Substitutions in a minibinder against a bacterial PIN domain-containing protein

The target was a bacterial PIN domain-containing protein, or possibly one domain of it: MTYRADHFTALVDACVLADVFKRNLLLHLAEAELFRPRWSPQILDETERAIKKITKGEANGAKQRAAIERAFRDACVTGHEPHIPALTLPDAGDRHVLAAAIHTNAQVLVTDNLKDFPPEELVKFGIELKSPDEFIADTITLHEQTAFSALKCMRTGYQNPALSTSKIIQFAESRGLLKTALLLKEYEQYW

The starting design was a minibinder of 63 residues: SYRELILLLLFLMLQMDFYLEEYLEFNKKGKSPKDVKEFRKMFNFFDEQFDYIAEKIDEEEKQ

The two are predicted to dock like this:
């Protein structure tokens, strides 16, 4: 019997969701039921603002947020705010992220802001900290057949034109997903 | 199917972002207006497809 990863929960931080490429990789893996994504309304608010800043208002962050919400209606964590005052982090503005992870019993917090989440604070709640590169690569390695099937679907889902494997590997490298890029290159013939 | 529409929506977002990134990079480097206009044109094409797919998703949810 194959292991079912739909019991594995990851809280995804706004910096990851605001990067469309990292988001797309994660959400295609989640749609394949390799993990359960979670976020909060405040994380989505921050995502929307980050998209506006990164794209200088040229992208519609509200439209992207709505698409994320449509794709994963059960992913939104609410009721976590009472945890916030008791948490200790280098930036008080990051407490809501950890609070959401605690409230939803997430096993992993996925963020590029690793120094903002000291492991000694997260381990108190049984939460592991991972970069998106580490999390995506680990997820692929644990579920190779299903993961590469999902990535093939991502690459070929719009066939006019479909993205090439080399283009996706280049995106992964340019976005700092170096471990993931090496895996994608090694298994290029399977996706 | 509903799942296929969701996956296509996510793909369209990726395509739009790729062309928007190229637009912003060319604009920052002072590239020719013709090149910048071409990337904006591709962004707008995918944005129209996005709206169409989002409408189909909303229709599927009502059924």
């Amino acid at each position: 019997m194959t292991y079912r990863a739909d019991h594995f929960t990851a809280l995804v931080d706004a910096c990851v969701l605001a990067d469309v490429f990292k988001r797309n990789l994660l959400l295609h893996l989640a749609e394949a039921e390799l993990f359960r994504p979670r976020w909060s309304p405040q994380i989505l608010d921050e995502t929307e603002r980050a998209i506006k800043k990164i794209t200088k208002g040229e992208a519609n962050g509200a439209k992207q947020r709505a698409a994320i919400e449509r794709a994963f209606r059960d992913a939104c964590v609410t009721g976590h705010e009472p945890h916030i005052p008791a948490l200790t982090l280098p930036d008080a503005g990051d407490r809501h992220v950890l609070a959401a992870a605690i409230h939803t019993n997430a096993q992993v917090l996925v963020t590029d802001n690793l120094k903002d989440f000291p492991p000694e604070e997260l381990v108190k709640f049984g939460i592991e900290l991972k970069s998106p590169d580490e999390f995506i690569a680990d997820t692929i390695t644990l579920h190779e057949q299903t993961a590469f099937s999902a990535l093939k679907c991502m690459r070929t889902g719009y066939q006019n034109p479909a993205l090439s494997t080399s283009k996706i590997i280049q995106f992964a490298e340019s976005r700092g997903l170096l471990k993931t890029a090496l895996l994608l290159k090694e298994y290029e013939q399977y996706w | 199917s509903y799942r296929e529409l969701i996956l296509l929506l996510l793909f369209l977002m990726l395509q739009m972002d790729f062309y928007l990134e190229e637009y912003l990079e060319f604009n920052k480097k002072g590239k020719s207006p013709k090149d910048v206009k071409e990337f904006r044109k591709m962004f707008n094409f995918f944005d129209e497809q996005f709206d169409y797919i989002a409408e189909k998703i909303d229709e599927e949810e009502k059924q």

All structures and binding outcomes described here were computed predictions, not measurements.

In the first trial, R3T/D58Q, the predicted affinity turned out lower than that of the starting design. R3, on the binder's first helix, had formed a salt bridge with target E31 and a hydrogen bond to its backbone, while D58, on the second helix, had paired with target R70. The variant could not be placed reliably, but removing both charges presumably cost these pairings. The starting sequence remained the working design.

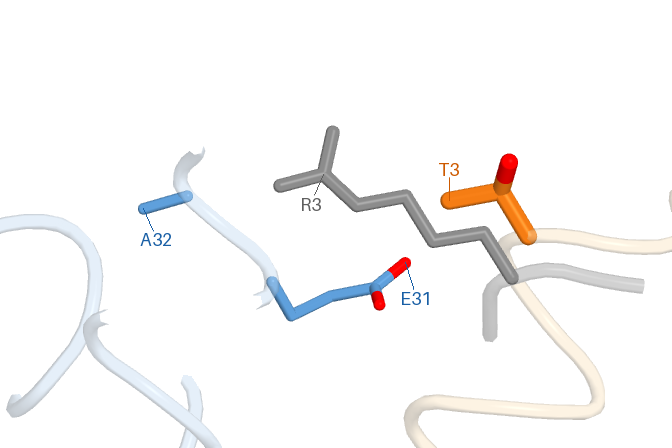
R3T beside target E31 and A32, with the old side chain in gray, the new one in orange and target residues in blue. These views use one predicted model apiece and draw its polar contacts as dashes; some don't hold up in repeat predictions, and the text doesn't count them.

In trial 2, the R3K/E61D variant was predicted to perform on par with the working design, and was not kept. Both substitutions preserved a charge, positive opposite target E31 and negative opposite target R73. That may explain the tolerance, although the modelled complex was too uncertain to show whether the salt bridges survived.

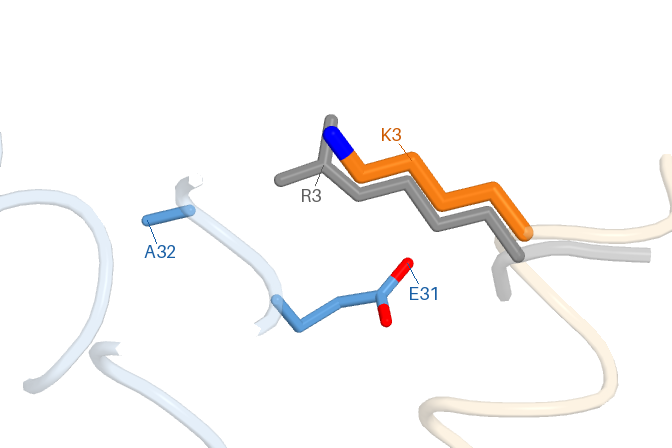
R3K beside target E31 and A32.

The F18D/R40N variant of trial 3 was a weaker predicted binder than the working design. Binder F18 had rested against target K167 and F171, and binder R40 had paired with target E58. No dependable structure emerged, so either a carboxylate on a nonpolar surface or the missing positive charge could have been responsible.

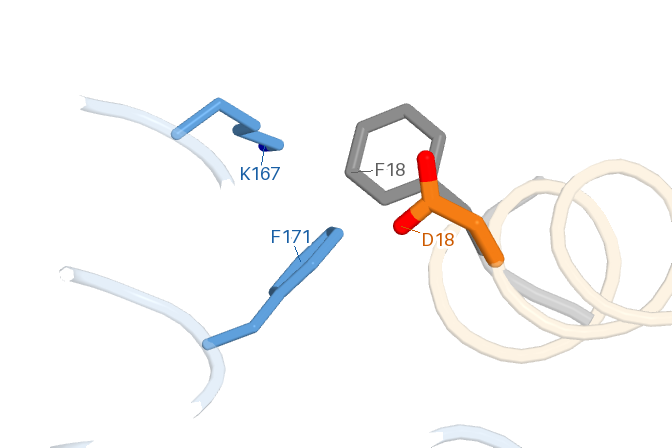
F18D near target K167 and F171.

Computed affinity following R3F/F11L, in trial 4, was lower. Phenylalanine could not reproduce the salt bridge from binder R3 to target E31, and leucine lacked the ring that binder F11 had laid against target Y158. The new contacts were unresolved, and the two effects could not be separated.

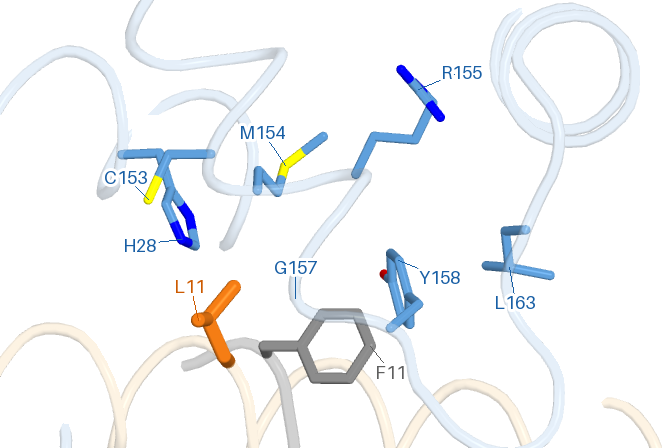
F11L among target M154, G157 and Y158.

In trial 5, L14I was predicted to perform worse than the working design. Binder L14 had nestled against target F21, N24 and L163. Isoleucine has the same volume but branches closer to the backbone, so the site probably depended on shape as well as hydrophobicity, though no trustworthy model of the variant was available to confirm this.

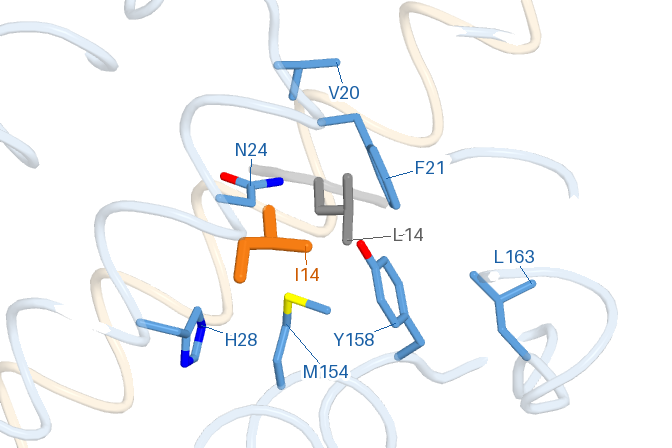
L14I among target F21, N24 and L163.

The Q15V/L24H variant of trial 6 was about the same as the working design in predicted binding, and was set aside. Binder Q15 had only grazed target P161 and L163, and valine made no lasting contact. Histidine at position 24 gave up the leucine's packing against target T55 and merely brushed E58. Both positions appeared to be peripheral.

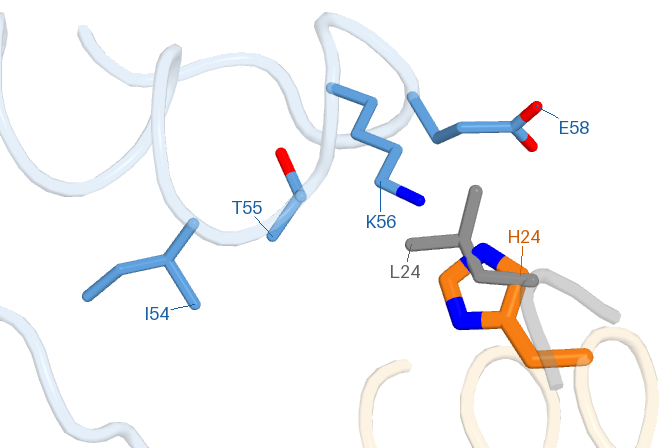
L24H near target T55 and E58.

Predicted affinity following L7R, in trial 7, turned out far higher. Binder L7, on the first helix, had lain against target E31 without offering its carboxylate a partner. Arginine kept that packing and added a salt bridge, the likely source of the gain: its long hydrocarbon stem can stand in for leucine while its tip supplies charge. Nearby, binder Y2 gained a hydrogen bond to target R73, although binder L8 left target Y158. This variant became the working design.

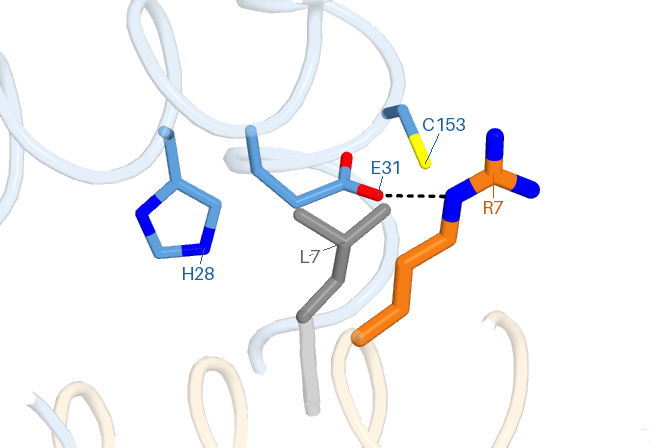
L7R beside target H28, E31 and C153.

In trial 8, F50L performed worse than the new working design in the predictions. From the second helix, binder F50 had covered target K63, A66 and A67, whereas leucine scarcely reached K63. The hydrogen bond from binder Y2 to target R73 also disappeared. The small target alanines probably left room that the larger ring filled better.

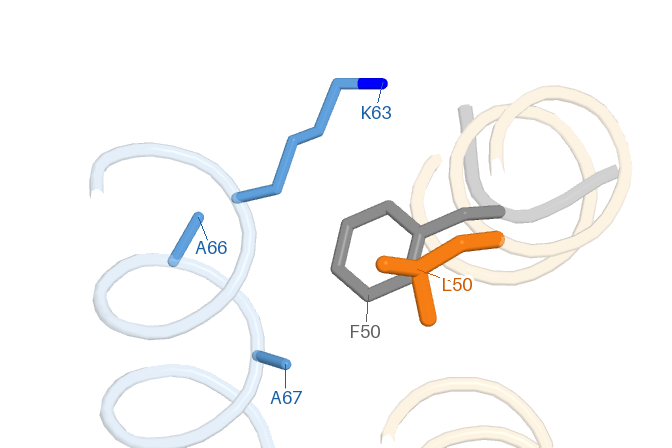
F50L facing target K63, A66 and A67.

The L20Y/F50E variant of trial 9 was a far weaker predicted binder. Tyrosine retained the contacts of binder L20 with target T55, E58 and A59, and added a hydrogen bond to the T55 backbone. Glutamate at position 50 touched target K63 without forming a salt bridge and lost both alanines. Given trial 8, losing the ring was the likelier cause, although L20Y was never tested alone.

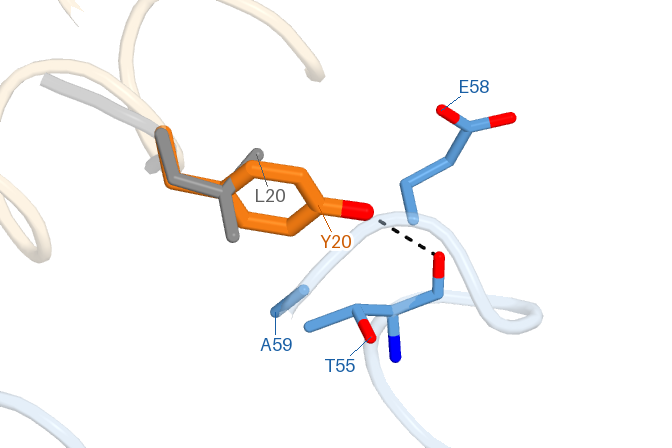
L20Y beside target T55, E58 and A59.

In trial 10, modelled affinity fell sharply after Y23N/D47E. Binder Y23 had leaned on target E58, which the shorter asparagine hardly reached. Glutamate at binder position 47 still touched target K63 but lost the aspartate's salt bridge. Either change could have mattered, and the second showed that conserving a charge need not conserve its pairing.

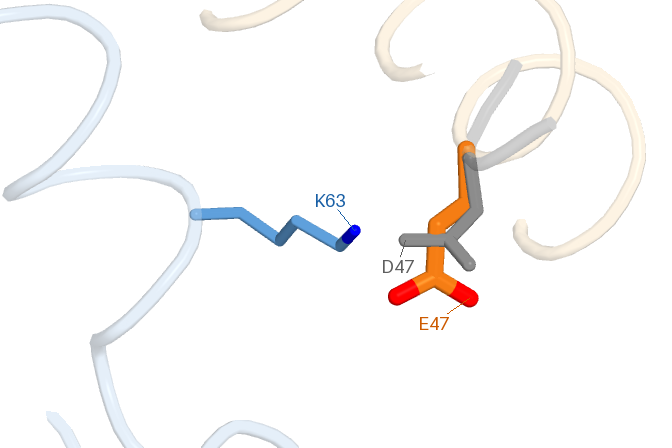
D47E beside target K63.

Against the target, the D17I/Y19I variant of trial 11 was predicted to perform far worse. In the working design, binder D17 formed a salt bridge with target R23 and hydrogen bonds with N24 and Q64. Isoleucine kept only the packing against target V20. Binder Y19 had just a glancing contact with target N160 to lose, so the dismantled polar network at position 17 was the more plausible explanation.

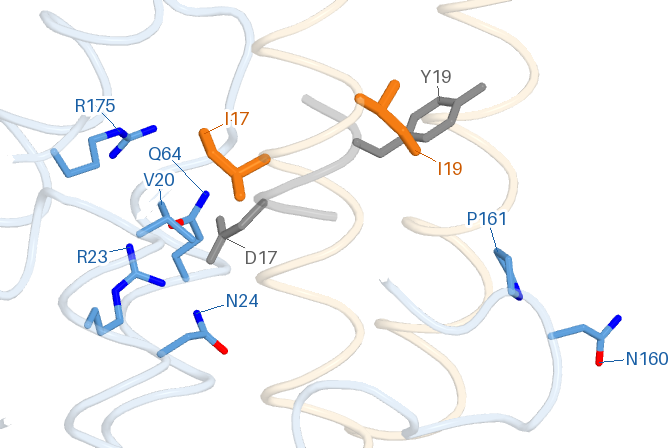
D17I/Y19I with target V20, R23, N24, Q64 and N160.

The A54I/E61D variant of trial 12 was a stronger predicted binder than the working design. On the second helix, A54 had touched target R70, and the larger isoleucine reached A66 as well. Aspartate at binder position 61 maintained the salt bridge with target R73. Since E61D had been part of a neutral pair in trial 2, the added packing seemed the likelier benefit, though neither substitution was isolated. Both joined L7R in the working design.

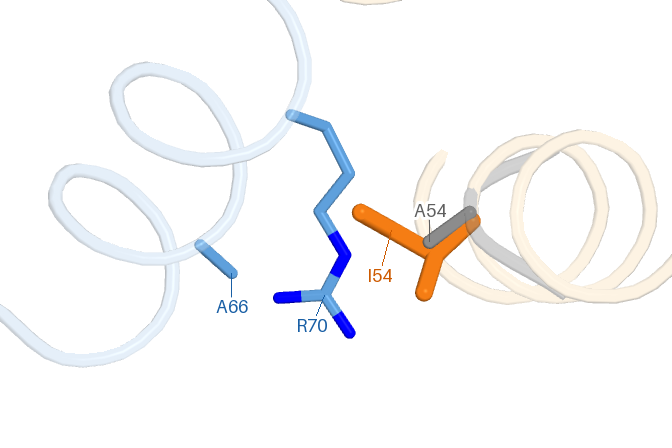
A54I facing target A66 and R70.

Predicted affinity following L10F, in trial 13, was far lower. Binder L10 had sat between target E31 and A71. Phenylalanine kept A71 but exchanged E31 for L27 and H28, while binder M13 lost target R23 and binder L14 lost target H28. The ring was probably too bulky for this spot and unsettled its neighbours along the first helix.

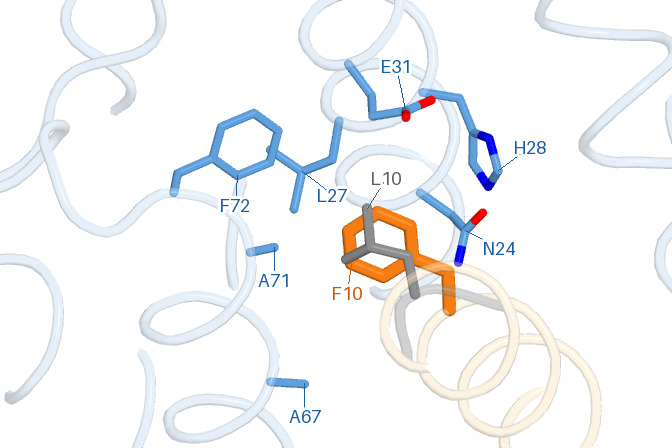
L10F among target L27, H28, E31 and A71.

In trial 14, F11Y/M13G was computed to perform far worse than the working design. Tyrosine at binder position 11 stayed against target G157, reached N160 and hydrogen-bonded to the backbone of P161. Glycine, however, surrendered nearly all the packing of binder M13 against target R23, Q64 and A67. The resulting gap, together with glycine's tendency to destabilize helices, probably outweighed anything the tyrosine added.

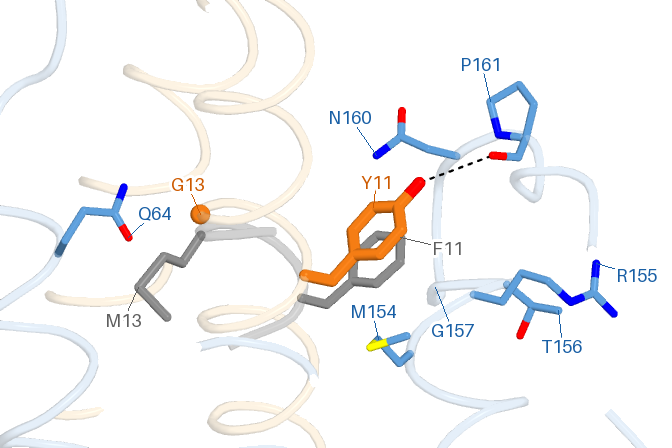
F11Y/M13G with target Q64, G157, N160 and P161.

The E4W/L9Q variant of trial 15 was expected to bind far more weakly. Binder E4 had no consistent partner, while binder L9 had lain against target A67. A polar glutamine may have suited that nonpolar contact poorly, but the variant's placement was uncertain and the contacts did not explain so large a loss.

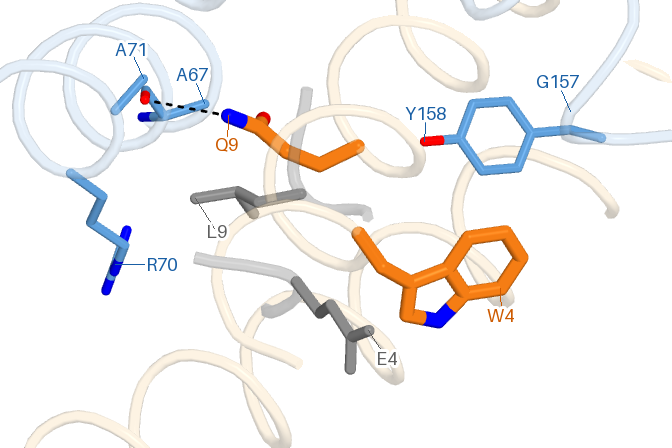
E4W/L9Q with target A67, R70, A71, G157 and Y158.

In trial 16, predicted affinity dropped after F18Y/L24Y. Binder F18 had by then occupied a hydrophobic patch formed by target V20, F21, L163 and F171. Tyrosine lay instead against target Y158 and P161, perhaps because its hydroxyl was costly to bury in that patch. At binder position 24, contact shifted from target T55 to K56, and binder L20 also lost T55, so either substitution could have contributed.

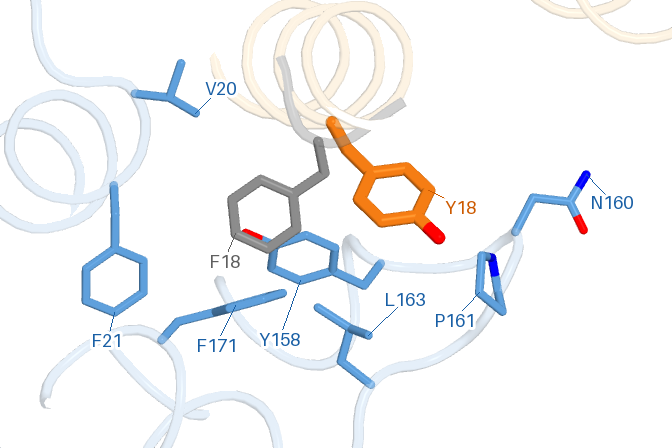
F18Y among target V20, F21, Y158, P161, L163 and F171.

Against the target, the F11R/L14F variant of trial 17 was predicted to perform better than the working design. Binder F11 had touched only target G157, whereas arginine stretched along M154, G157 and Y158, packing without a salt bridge. Binder L14 had contacted target N24 and H28, whereas phenylalanine spread across V20, F21, N24, Y158 and L163. Broader coverage of this largely nonpolar surface probably explained the gain, even though binder D17 lost its hydrogen bond to target N24. The credit could not be divided, and both substitutions were carried forward.

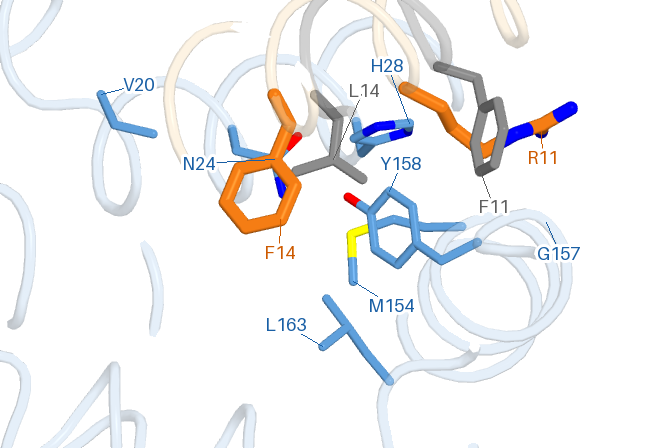
F11R/L14F with target V20, N24, M154, G157, Y158 and L163.

The M13I variant of trial 18 was a weaker predicted binder and was not kept. Binder M13 had extended to target R23, Q64 and A67, but isoleucine reached only A67. As the glycine in trial 14 had suggested, this site appeared to need the length and flexibility of methionine.

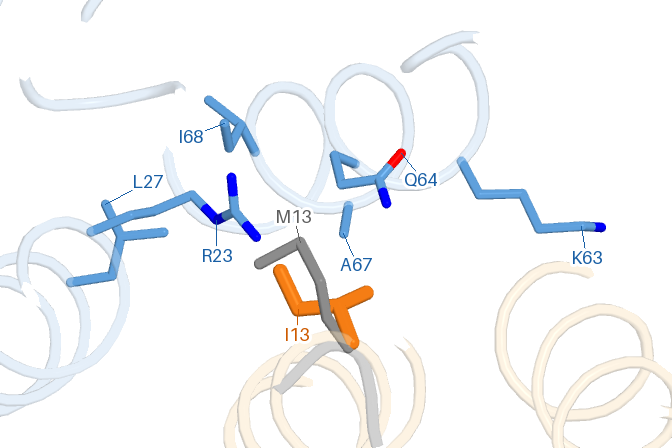
M13I among target R23, Q64 and A67.

The best design overall carried L7R/F11R/L14F/A54I/E61D. It was predicted to bind far better than the starting design, and its interface was modelled with confidence.

Its sequence was: SYRELIRLLLRLMFQMDFYLEEYLEFNKKGKSPKDVKEFRKMFNFFDEQFDYIIEKIDEEDKQ

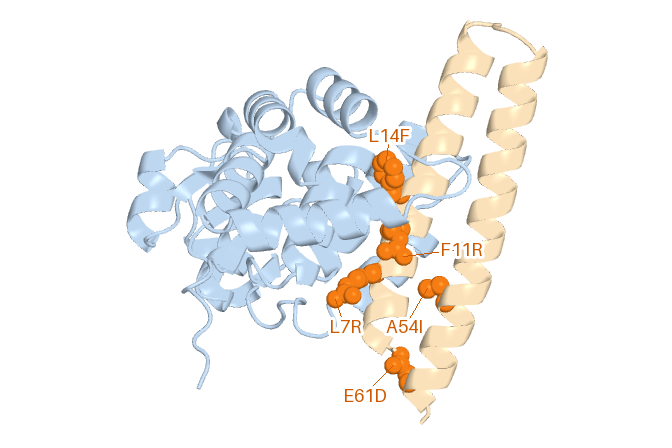
The whole final complex, with the target in pale blue, the binder in pale orange and the side chains that differ from the start as orange spheres.

For this target, the predictions favored a first helix that carried most of the interface through closely fitted nonpolar side chains. These were leucine at binder position 10 against target L27 and E31, methionine at 13 reaching target R23, Q64 and A67, and phenylalanines at 14 and 18 on the patch around target F21. Arginine at 11, introduced together with F14, extended the packing along target M154, G157 and Y158. On the second helix, the favored design placed phenylalanine at 50 and isoleucine at 54 over the target stretch from K63 to R70.

The predictions also favored complementary charges: positive side chains at binder positions 3 and especially 7 for target E31, aspartate at 17 for target R23 and Q64, aspartate at 47 for target K63, and acidic residues at 58 and 61 for target R70 and R73. They disfavored a bulky ring at binder position 10, isoleucine at 13 or 14, and a smaller side chain at 50. On the less direct evidence of paired substitutions, they also argued against removing the matched charges, lengthening D47, placing glycine at 13, or introducing polar groups at 9 or 18.